The binder covers a patch near the start of the target chain, where an exposed strand lies beside a helix and the loops around them. The helix offers a greasy face edged with acidic side chains, and the strand offers backbone groups that a partner strand can pair with. The target is GTP 3',8-cyclase, radical SAM core domain, from Peptoclostridium acidaminophilum. Everything below, structures and binding outcomes alike, comes from computed prediction; none of it has been measured.

Target sequence: GYGRRINYLRISVTDRCNLRCMYCMPQEGIPKRAHHDIMTLEELQEVAVALVELGIDKIRITGGEPLVRKGIVGLVRELSKCEGLNEITLTTNGLLLSEYARELKAAGLKRVNISLDTLNPQKFEYITRGGSLEKVLEGIKEAQSVGLTPIKLNTVLIGGFNDDEIEDFVALTVDNEIDVRFIELMPYRTGSRLWSLEKFISSDSVLKKVPSLEKIKSED

Starting binder sequence: MSEESEYEKKKERVIKKIKKVLKRQDDPDGKKMLYYIIKKIKNNLYIQLDLDATRNSKGKPIIKE

In the starting model, the binder's first helix runs along the target helix. Its Tyr7, Lys10, Lys11 and Val14 rest on target Leu54, its Val21 sits by target Val47, and its basic residues face target Glu46 and Glu53. Binder residues 48 to 53 line up along the target strand from Tyr8 to Ser12. This design is the first parent.

### Variant 1: position 52

The substitution is aspartate 52 to threonine. In the parent, Asp52 only grazes target Ser12, Ile38 and Met39.

With threonine here, the binder is predicted to hold the target about as firmly, and the parent stays. Thr52 makes similarly light contact with target Ser12, Met39 and Leu44. The binder shifts slightly and Asp50 no longer rests on target Arg10. With so little contact before or after, a small effect is unsurprising.

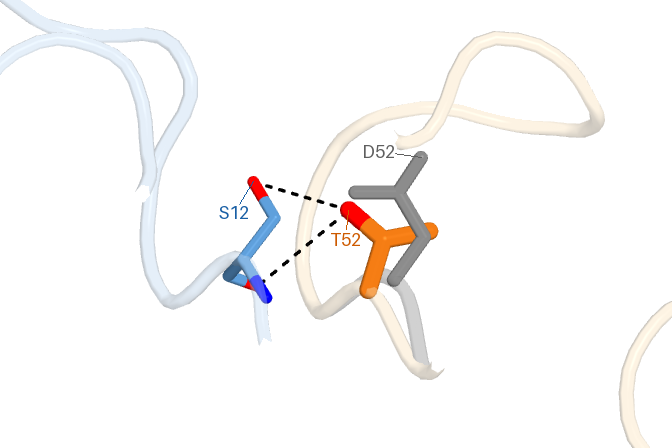
Aspartate 52 to threonine beside target Ser12, with the old side chain gray, the new one orange and the target's residues blue. Each close-up shows one of several predicted models, with close polar atoms joined by dashes; the text goes by what most predictions agree on, which may be fewer bonds.

### Variant 2: position 21

The substitution is valine 21 to lysine. Val21 lies on the first helix, against target Glu43, Glu46 and Val47.

This change is predicted to hurt binding badly, so the parent stays. The model finds no dependable placement for the variant, and new contacts cannot be read. A likely reason is that lysine brings a long, charged chain to a spot where a compact greasy one sits against target Val47.

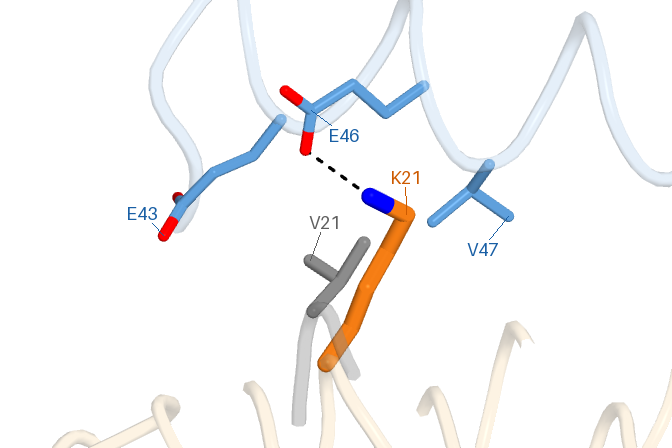
Valine 21 to lysine, shown with target Glu43, Glu46 and Val47.

### Variant 3: positions 13, 46, 49 and 57

Four substitutions come together: arginine 13 to tyrosine, tyrosine 46 to phenylalanine, leucine 49 to histidine and serine 57 to glycine. In the parent, Arg13 forms a salt bridge with target Glu53, Tyr46 rests on target Ile6, and Ser57 touches target Ile30. Leu49 packs on target Ile6 and Leu51 while its backbone pairs with target Tyr8 and Arg10.

The set likely makes a far looser binder than the parent, which is kept. Again no trustworthy arrangement emerges, so the contacts cannot show which substitution does the damage. Losing the positive charge opposite Glu53 may contribute.

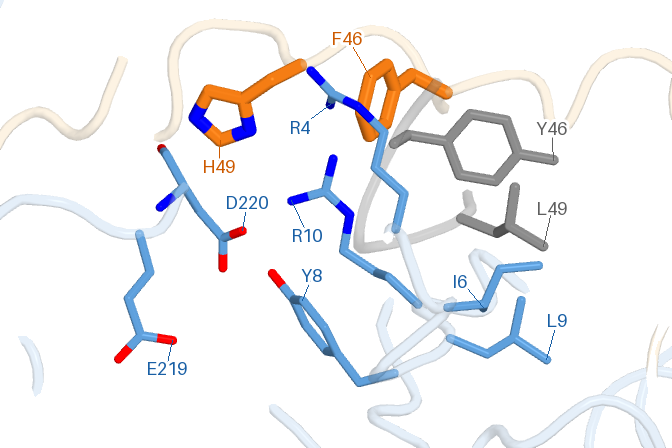
Leucine 49 to histidine and tyrosine 46 to phenylalanine, laid onto the earlier design's pose, near target Arg4, Ile6, Tyr8, Leu9, Arg10, Glu219 and Asp220.

### Variant 4: position 44

The substitution is asparagine 44 to tyrosine. Asn44 sits in a loop and just brushes target Gly1 and Arg4.

Built from the parent, this variant is predicted to be the weaker binder, and it is dropped. Tyr44 finds no lasting contact with the target. Nearby, the binder's Leu45 gains contact with target Arg4, and the backbone of its Tyr46 bonds with that of target Ile6. These gains do not explain the loss.

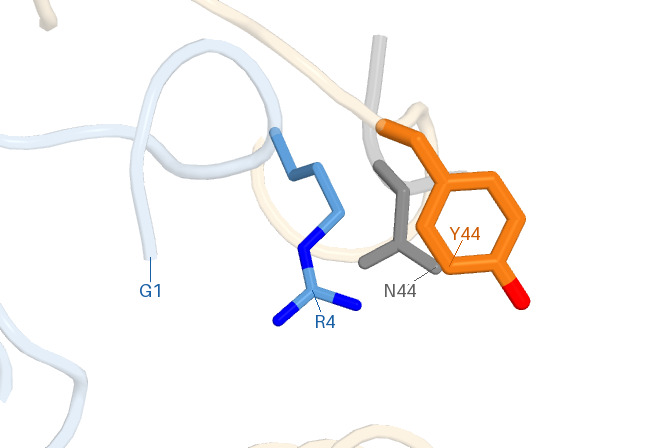
Asparagine 44 to tyrosine near target Gly1 and Arg4.

### Variant 5: position 47

The substitution is isoleucine 47 to proline. Ile47 leads into the binder's strand and lightly touches target Arg5, Ile6, Asn7 and Tyr8.

With proline, the binder is predicted to hold the target more firmly, and this variant becomes the parent. Pro47 touches the same residues, plus target Arg4, just as lightly. The contacts therefore explain little; proline's stiffness may help to hold the loop in shape.

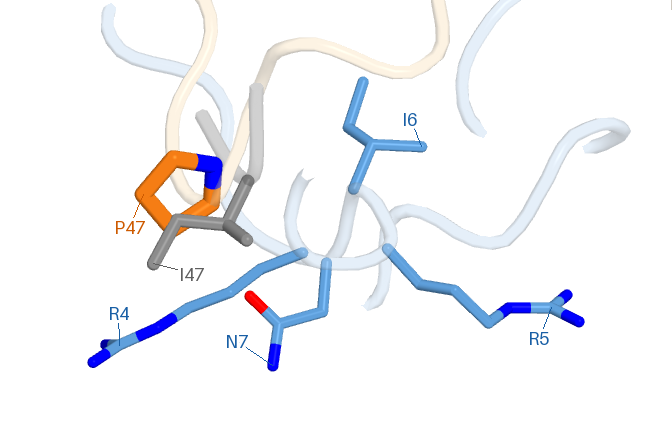
Isoleucine 47 to proline near target Arg4, Arg5, Ile6 and Asn7.

### Variant 6: positions 21, 47 and 53

Three substitutions are combined: valine 21 to histidine, proline 47 back to isoleucine, and alanine 53 to serine. Val21 packs on target Glu43, Glu46 and Val47, and Pro47 makes its light loop contacts. Ala53 packs on target Met39 and Leu44, with backbone bonds to target Ser12 and Ile38.

Together they are predicted to hurt binding badly, and the parent stays. His21 keeps target Glu46 and Val47 but leaves Glu43. Ser53 has only glancing contacts and loses both backbone bonds, while the binder's Leu51 leaves target Met39. The shifted pose fits the loss, but no single substitution can be blamed.

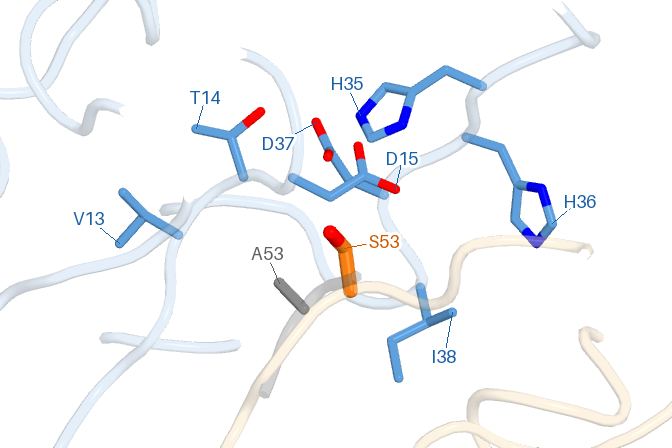
Alanine 53 to serine, with target Val13, Thr14, Asp15, His35, His36, Asp37 and Ile38.

### Variant 7: positions 7, 41, 48 and 49

The substitutions are tyrosine 7 to tryptophan, isoleucine 41 to valine, glutamine 48 to valine and leucine 49 to isoleucine. Tyr7 rests on target Arg5 and Leu54, Ile41 on target Leu51 and Leu54, and Gln48 on target Tyr8. Leu49 packs on target Ile6, Leu9 and Leu51 and pairs with the backbone of Tyr8 and Arg10.

The set likely makes the binder neither tighter nor looser, and the parent is retained. Trp7 and Val41 keep target Leu54, Val48 keeps Tyr8, and Ile49 keeps its greasy neighbors but only the backbone bond to Arg10. Similar side chains preserving most contacts may explain the even result.

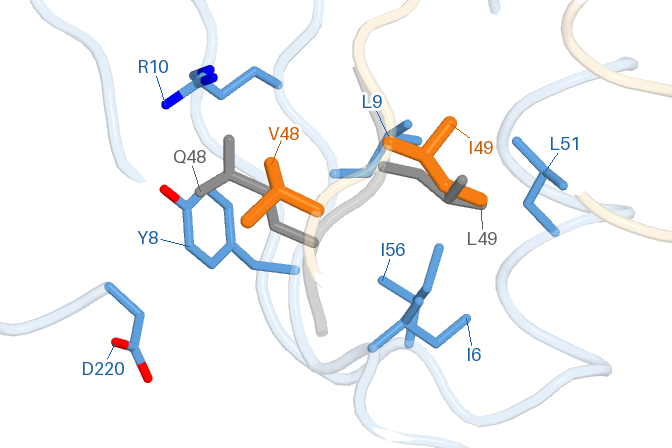
Leucine 49 to isoleucine and glutamine 48 to valine, with target Ile6, Tyr8, Leu9, Arg10, Leu51, Ile56 and Asp220.

### Variant 8: position 50

The substitution is aspartate 50 to leucine. Asp50 sits on the binder's strand and forms a salt bridge with target Arg10.

Built from the parent, this variant is predicted to be the weaker binder, so the parent stays. Leu50 still lies against Arg10, but the salt bridge is gone. A greasy side chain is probably a poor match for arginine's charge.

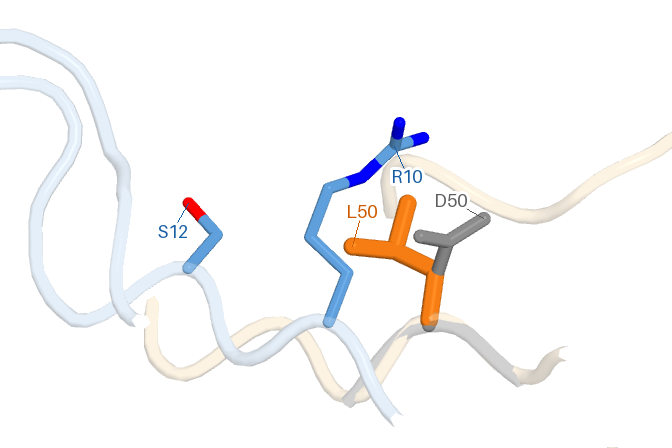
Aspartate 50 to leucine near target Arg10 and Ser12.

### Variant 9: positions 7, 34, 49 and 54

Here tyrosine 7 becomes histidine, leucine 34 glutamate, leucine 49 isoleucine and threonine 54 proline. Tyr7 touches target Arg5 and Leu54, Leu34 packs on target Met39, and Thr54 on target Thr14 and Asp15. Leu49 has the greasy and backbone contacts described above.

With all four, the binder is predicted to hold the target far less firmly, and the parent stays. His7, Glu34 and Pro54 make no steady contact, and Ile49 loses target Ile6 and its backbone bonds. Placing a charge beside greasy Met39 may be one cost, though the effects cannot be separated.

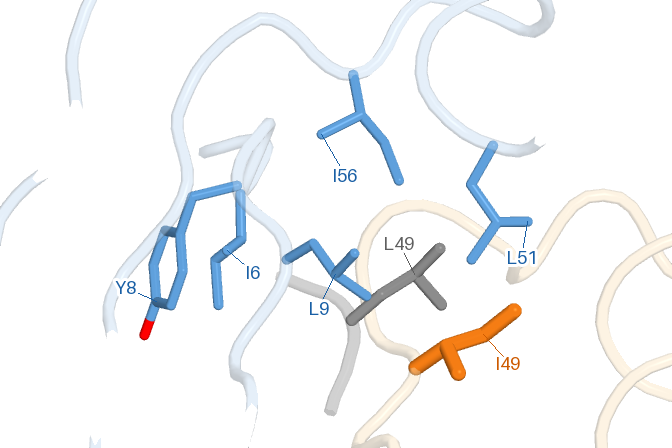
Leucine 49 to isoleucine, with target Ile6, Tyr8, Leu9, Leu51 and Ile56.

### Variant 10: positions 17, 24 and 45

The substitutions are lysine 17 to leucine, arginine 24 to glutamate and leucine 45 to tyrosine. Lys17 packs on target Ala50 and bridges to Glu53, Arg24 bridges to target Glu46, and Leu45 has no steady target contact.

The combination is predicted to hurt binding badly, leaving the parent in place. Leu17 packs on target Glu46 and Ala50, Glu24 only brushes Glu43, and Tyr45 still touches nothing steadily. Both salt bridges vanish, and Glu24 adds negative charge near an acidic surface, a likely source of trouble.

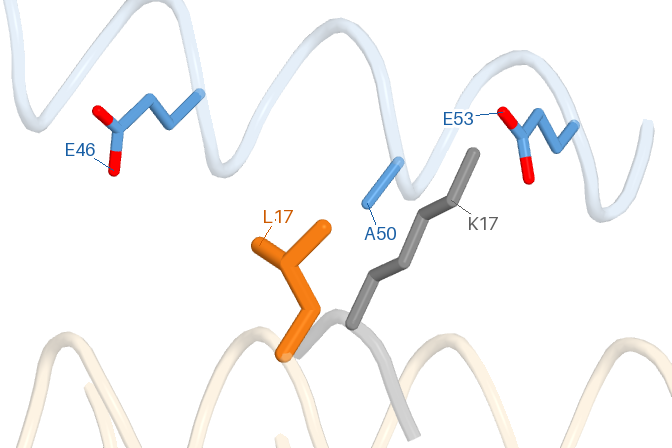
Lysine 17 to leucine, with target Glu46, Ala50 and Glu53.

### Variant 11: positions 14, 46, 50 and 54

Valine 14 becomes glutamine, tyrosine 46 leucine, aspartate 50 tyrosine and threonine 54 histidine. Val14 packs on target Ala50 and Leu54, Tyr46 on Ile6, and Thr54 on Thr14 and Asp15. Asp50 bridges to target Arg10.

The set likely makes a far looser binder, and the parent is kept. Gln14 and His54 keep their neighbors, and His54 adds a bond to the backbone of target Thr14. Leu46 swings to target Leu54, while Tyr50 packs on Arg10 without a salt bridge. The binder's Lys17 also loses its bridge to Glu53. Fewer charge pairs may outweigh the gains.

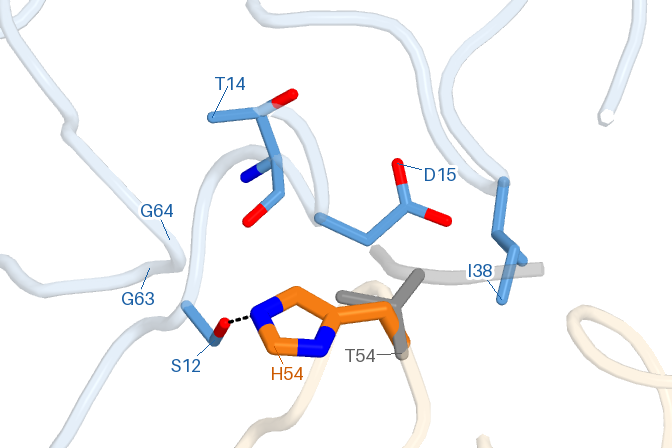
Threonine 54 to histidine, with target Ser12, Thr14, Asp15, Ile38, Gly63 and Gly64.

### Variant 12: positions 36, 46 and 50

The substitutions are tyrosine 36 to histidine, tyrosine 46 to asparagine and aspartate 50 to asparagine. Tyr36 has no steady target contact, Tyr46 packs on target Ile6, and Asp50 bridges to target Arg10.

Built from the parent, this variant is predicted to be the stronger binder, and all three changes carry forward. Asn46 packs on target Tyr8 and hydrogen-bonds to Asn7 and to the backbone of Asn7 and Tyr8. Asn50 gives up the Arg10 bridge, and His36 remains without steady contact. The polar side chain at 46 may account for some of the gain, but the three are not tested apart.

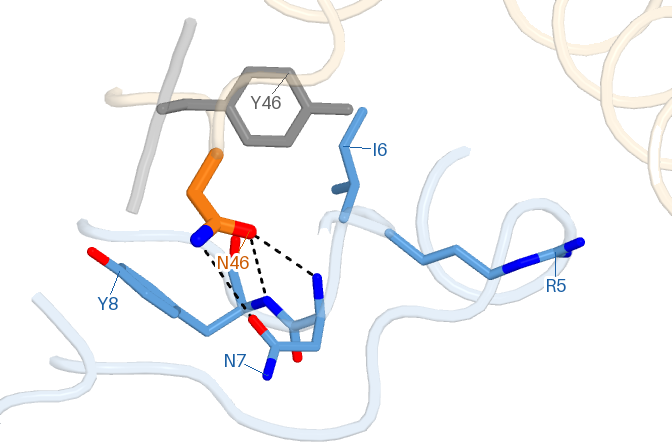
Tyrosine 46 to asparagine, with the old binder laid onto the new pose, near target Arg5, Ile6, Asn7 and Tyr8.

### Variant 13: positions 17, 51 and 52

The substitutions are lysine 17 to valine, leucine 51 to lysine and aspartate 52 to serine. Lys17 packs on target Ala50 and bridges to Glu53. Leu51 packs on target Ile11, Val13 and Leu44 and pairs with the backbone of Ser12. Asp52 now packs on target Thr14 and hydrogen-bonds to His35.

With these changes, the binder is predicted to hold the target less firmly, and the parent stays. Val17 keeps Ala50 but not the salt bridge, Lys51 moves to target Ile38, and Ser52 makes no steady contact. Swapping a greasy residue for a charged one at 51 is a plausible part of the loss.

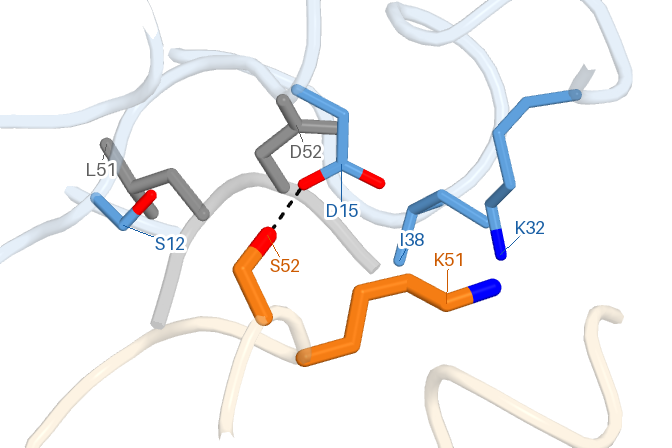
Leucine 51 to lysine and aspartate 52 to serine, with the old binder laid onto the new pose, near target Ser12, Asp15, Lys32 and Ile38.

### Variant 14: positions 17, 44, 51 and 52

Lysine 17 becomes arginine, asparagine 44 aspartate, leucine 51 phenylalanine and aspartate 52 tryptophan. The parent's contacts at 17, 51 and 52 are those just described; Asn44 grazes target Arg4 and Ile6.

This set is predicted to help binding, and all four changes enter the new parent. Arg17 preserves the bridge to Glu53, and Asp44 still makes only light contact. Phe51 packs on target Met39, Thr40, Leu41, Leu44 and Leu75, and its backbone bonds with Ser12 and Arg69. Trp52 hydrogen-bonds to Ser12 and packs on Val13, Thr14, Asp15 and His35. The larger aromatic surfaces probably contribute, though their shares are unknown.

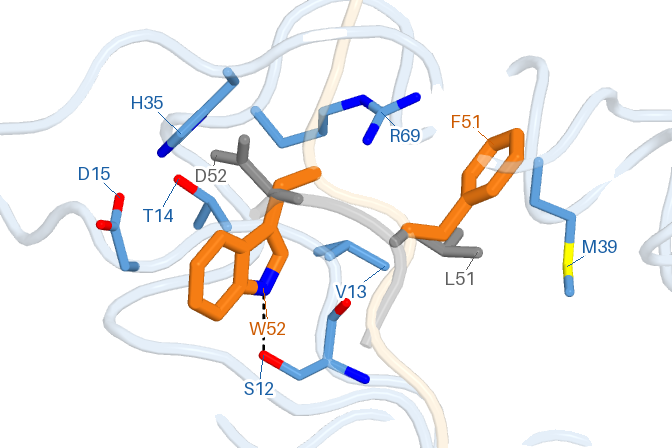
Leucine 51 to phenylalanine and aspartate 52 to tryptophan, with target Ser12, Val13, Thr14, Asp15, His35, Met39 and Arg69.

### Variant 15: positions 25, 41 and 51

The substitutions are glutamine 25 to valine, isoleucine 41 to valine and phenylalanine 51 to glutamate. Gln25 hydrogen-bonds to target Glu43 and the backbone of Ile38, Ile41 packs on target Ile6, Leu51 and Leu54, and Phe51 fills the greasy site just described.

The combination likely makes a far looser binder, so the parent stands. Val25 packs on target Met39 and Glu43 without hydrogen bonds, Val41 only skims its old neighbors, and Glu51 has no steady contact. A charged side chain suits that greasy site poorly, which may explain much of the loss.

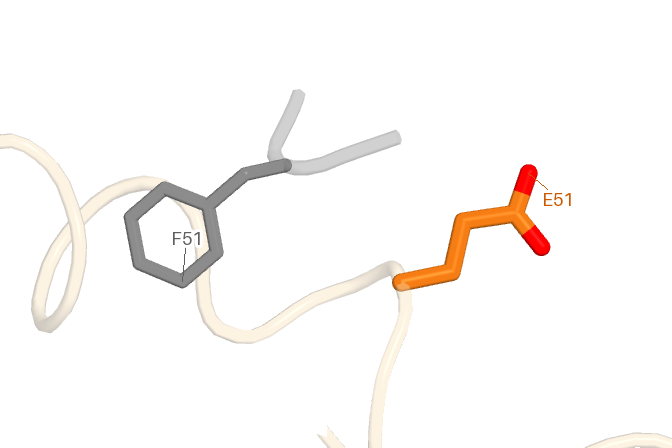
Phenylalanine 51 to glutamate, with the old binder laid onto the new pose and no target residue close enough to be drawn.

### The overall best

The best design is variant 14, predicted to bind far better than the starting design. It carries Arg17, His36, Asp44, Asn46, Pro47, Asn50, Phe51 and Trp52.

Final binder sequence: MSEESEYEKKKERVIKRIKKVLKRQDDPDGKKMLYHIIKKIKNDLNPQLNFWATRNSKGKPIIKE

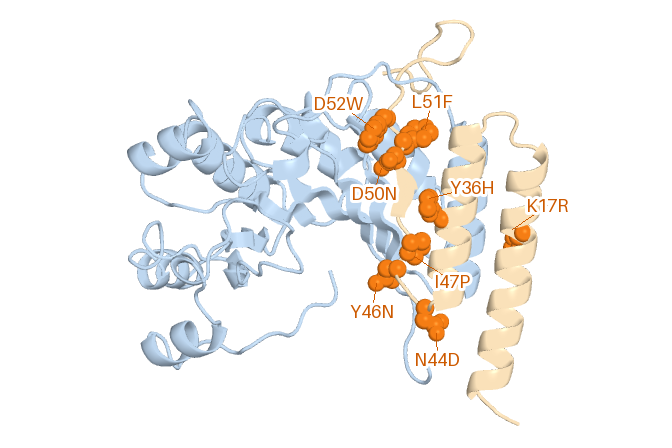
The whole final complex, with the target pale blue, the binder pale orange, and the side chains that differ from the start as orange spheres.

### What this target wants from a binder

The predictions favor a first helix that is greasy in the middle and basic at its edges. Position 21 wants a compact greasy residue against target Val47; lysine there fails on its own. Positions 17 and 24 suit basic residues facing target Glu53 and Glu46, though their replacements are only tested in combinations.

Along the strand, position 49 favors a greasy residue with its backbone paired to the target. Isoleucine is tolerated in one set and present in a failing one. Position 51 favors a large greasy side chain, ideally aromatic, and the sets placing lysine or glutamate there do worse. Tryptophan at 52 appears in the best design, while threonine changed little in the original setting.

Proline at 47 is favored on its own. Asparagine at 46 belongs to a winning set, whereas phenylalanine and leucine there appear only in losing ones. At 50, leucine is unfavorable, but asparagine's success within a set suggests that the salt bridge to target Arg10 is not essential. Above all, avoid charge in the greasy contacts and negative charge facing the target's acidic helix.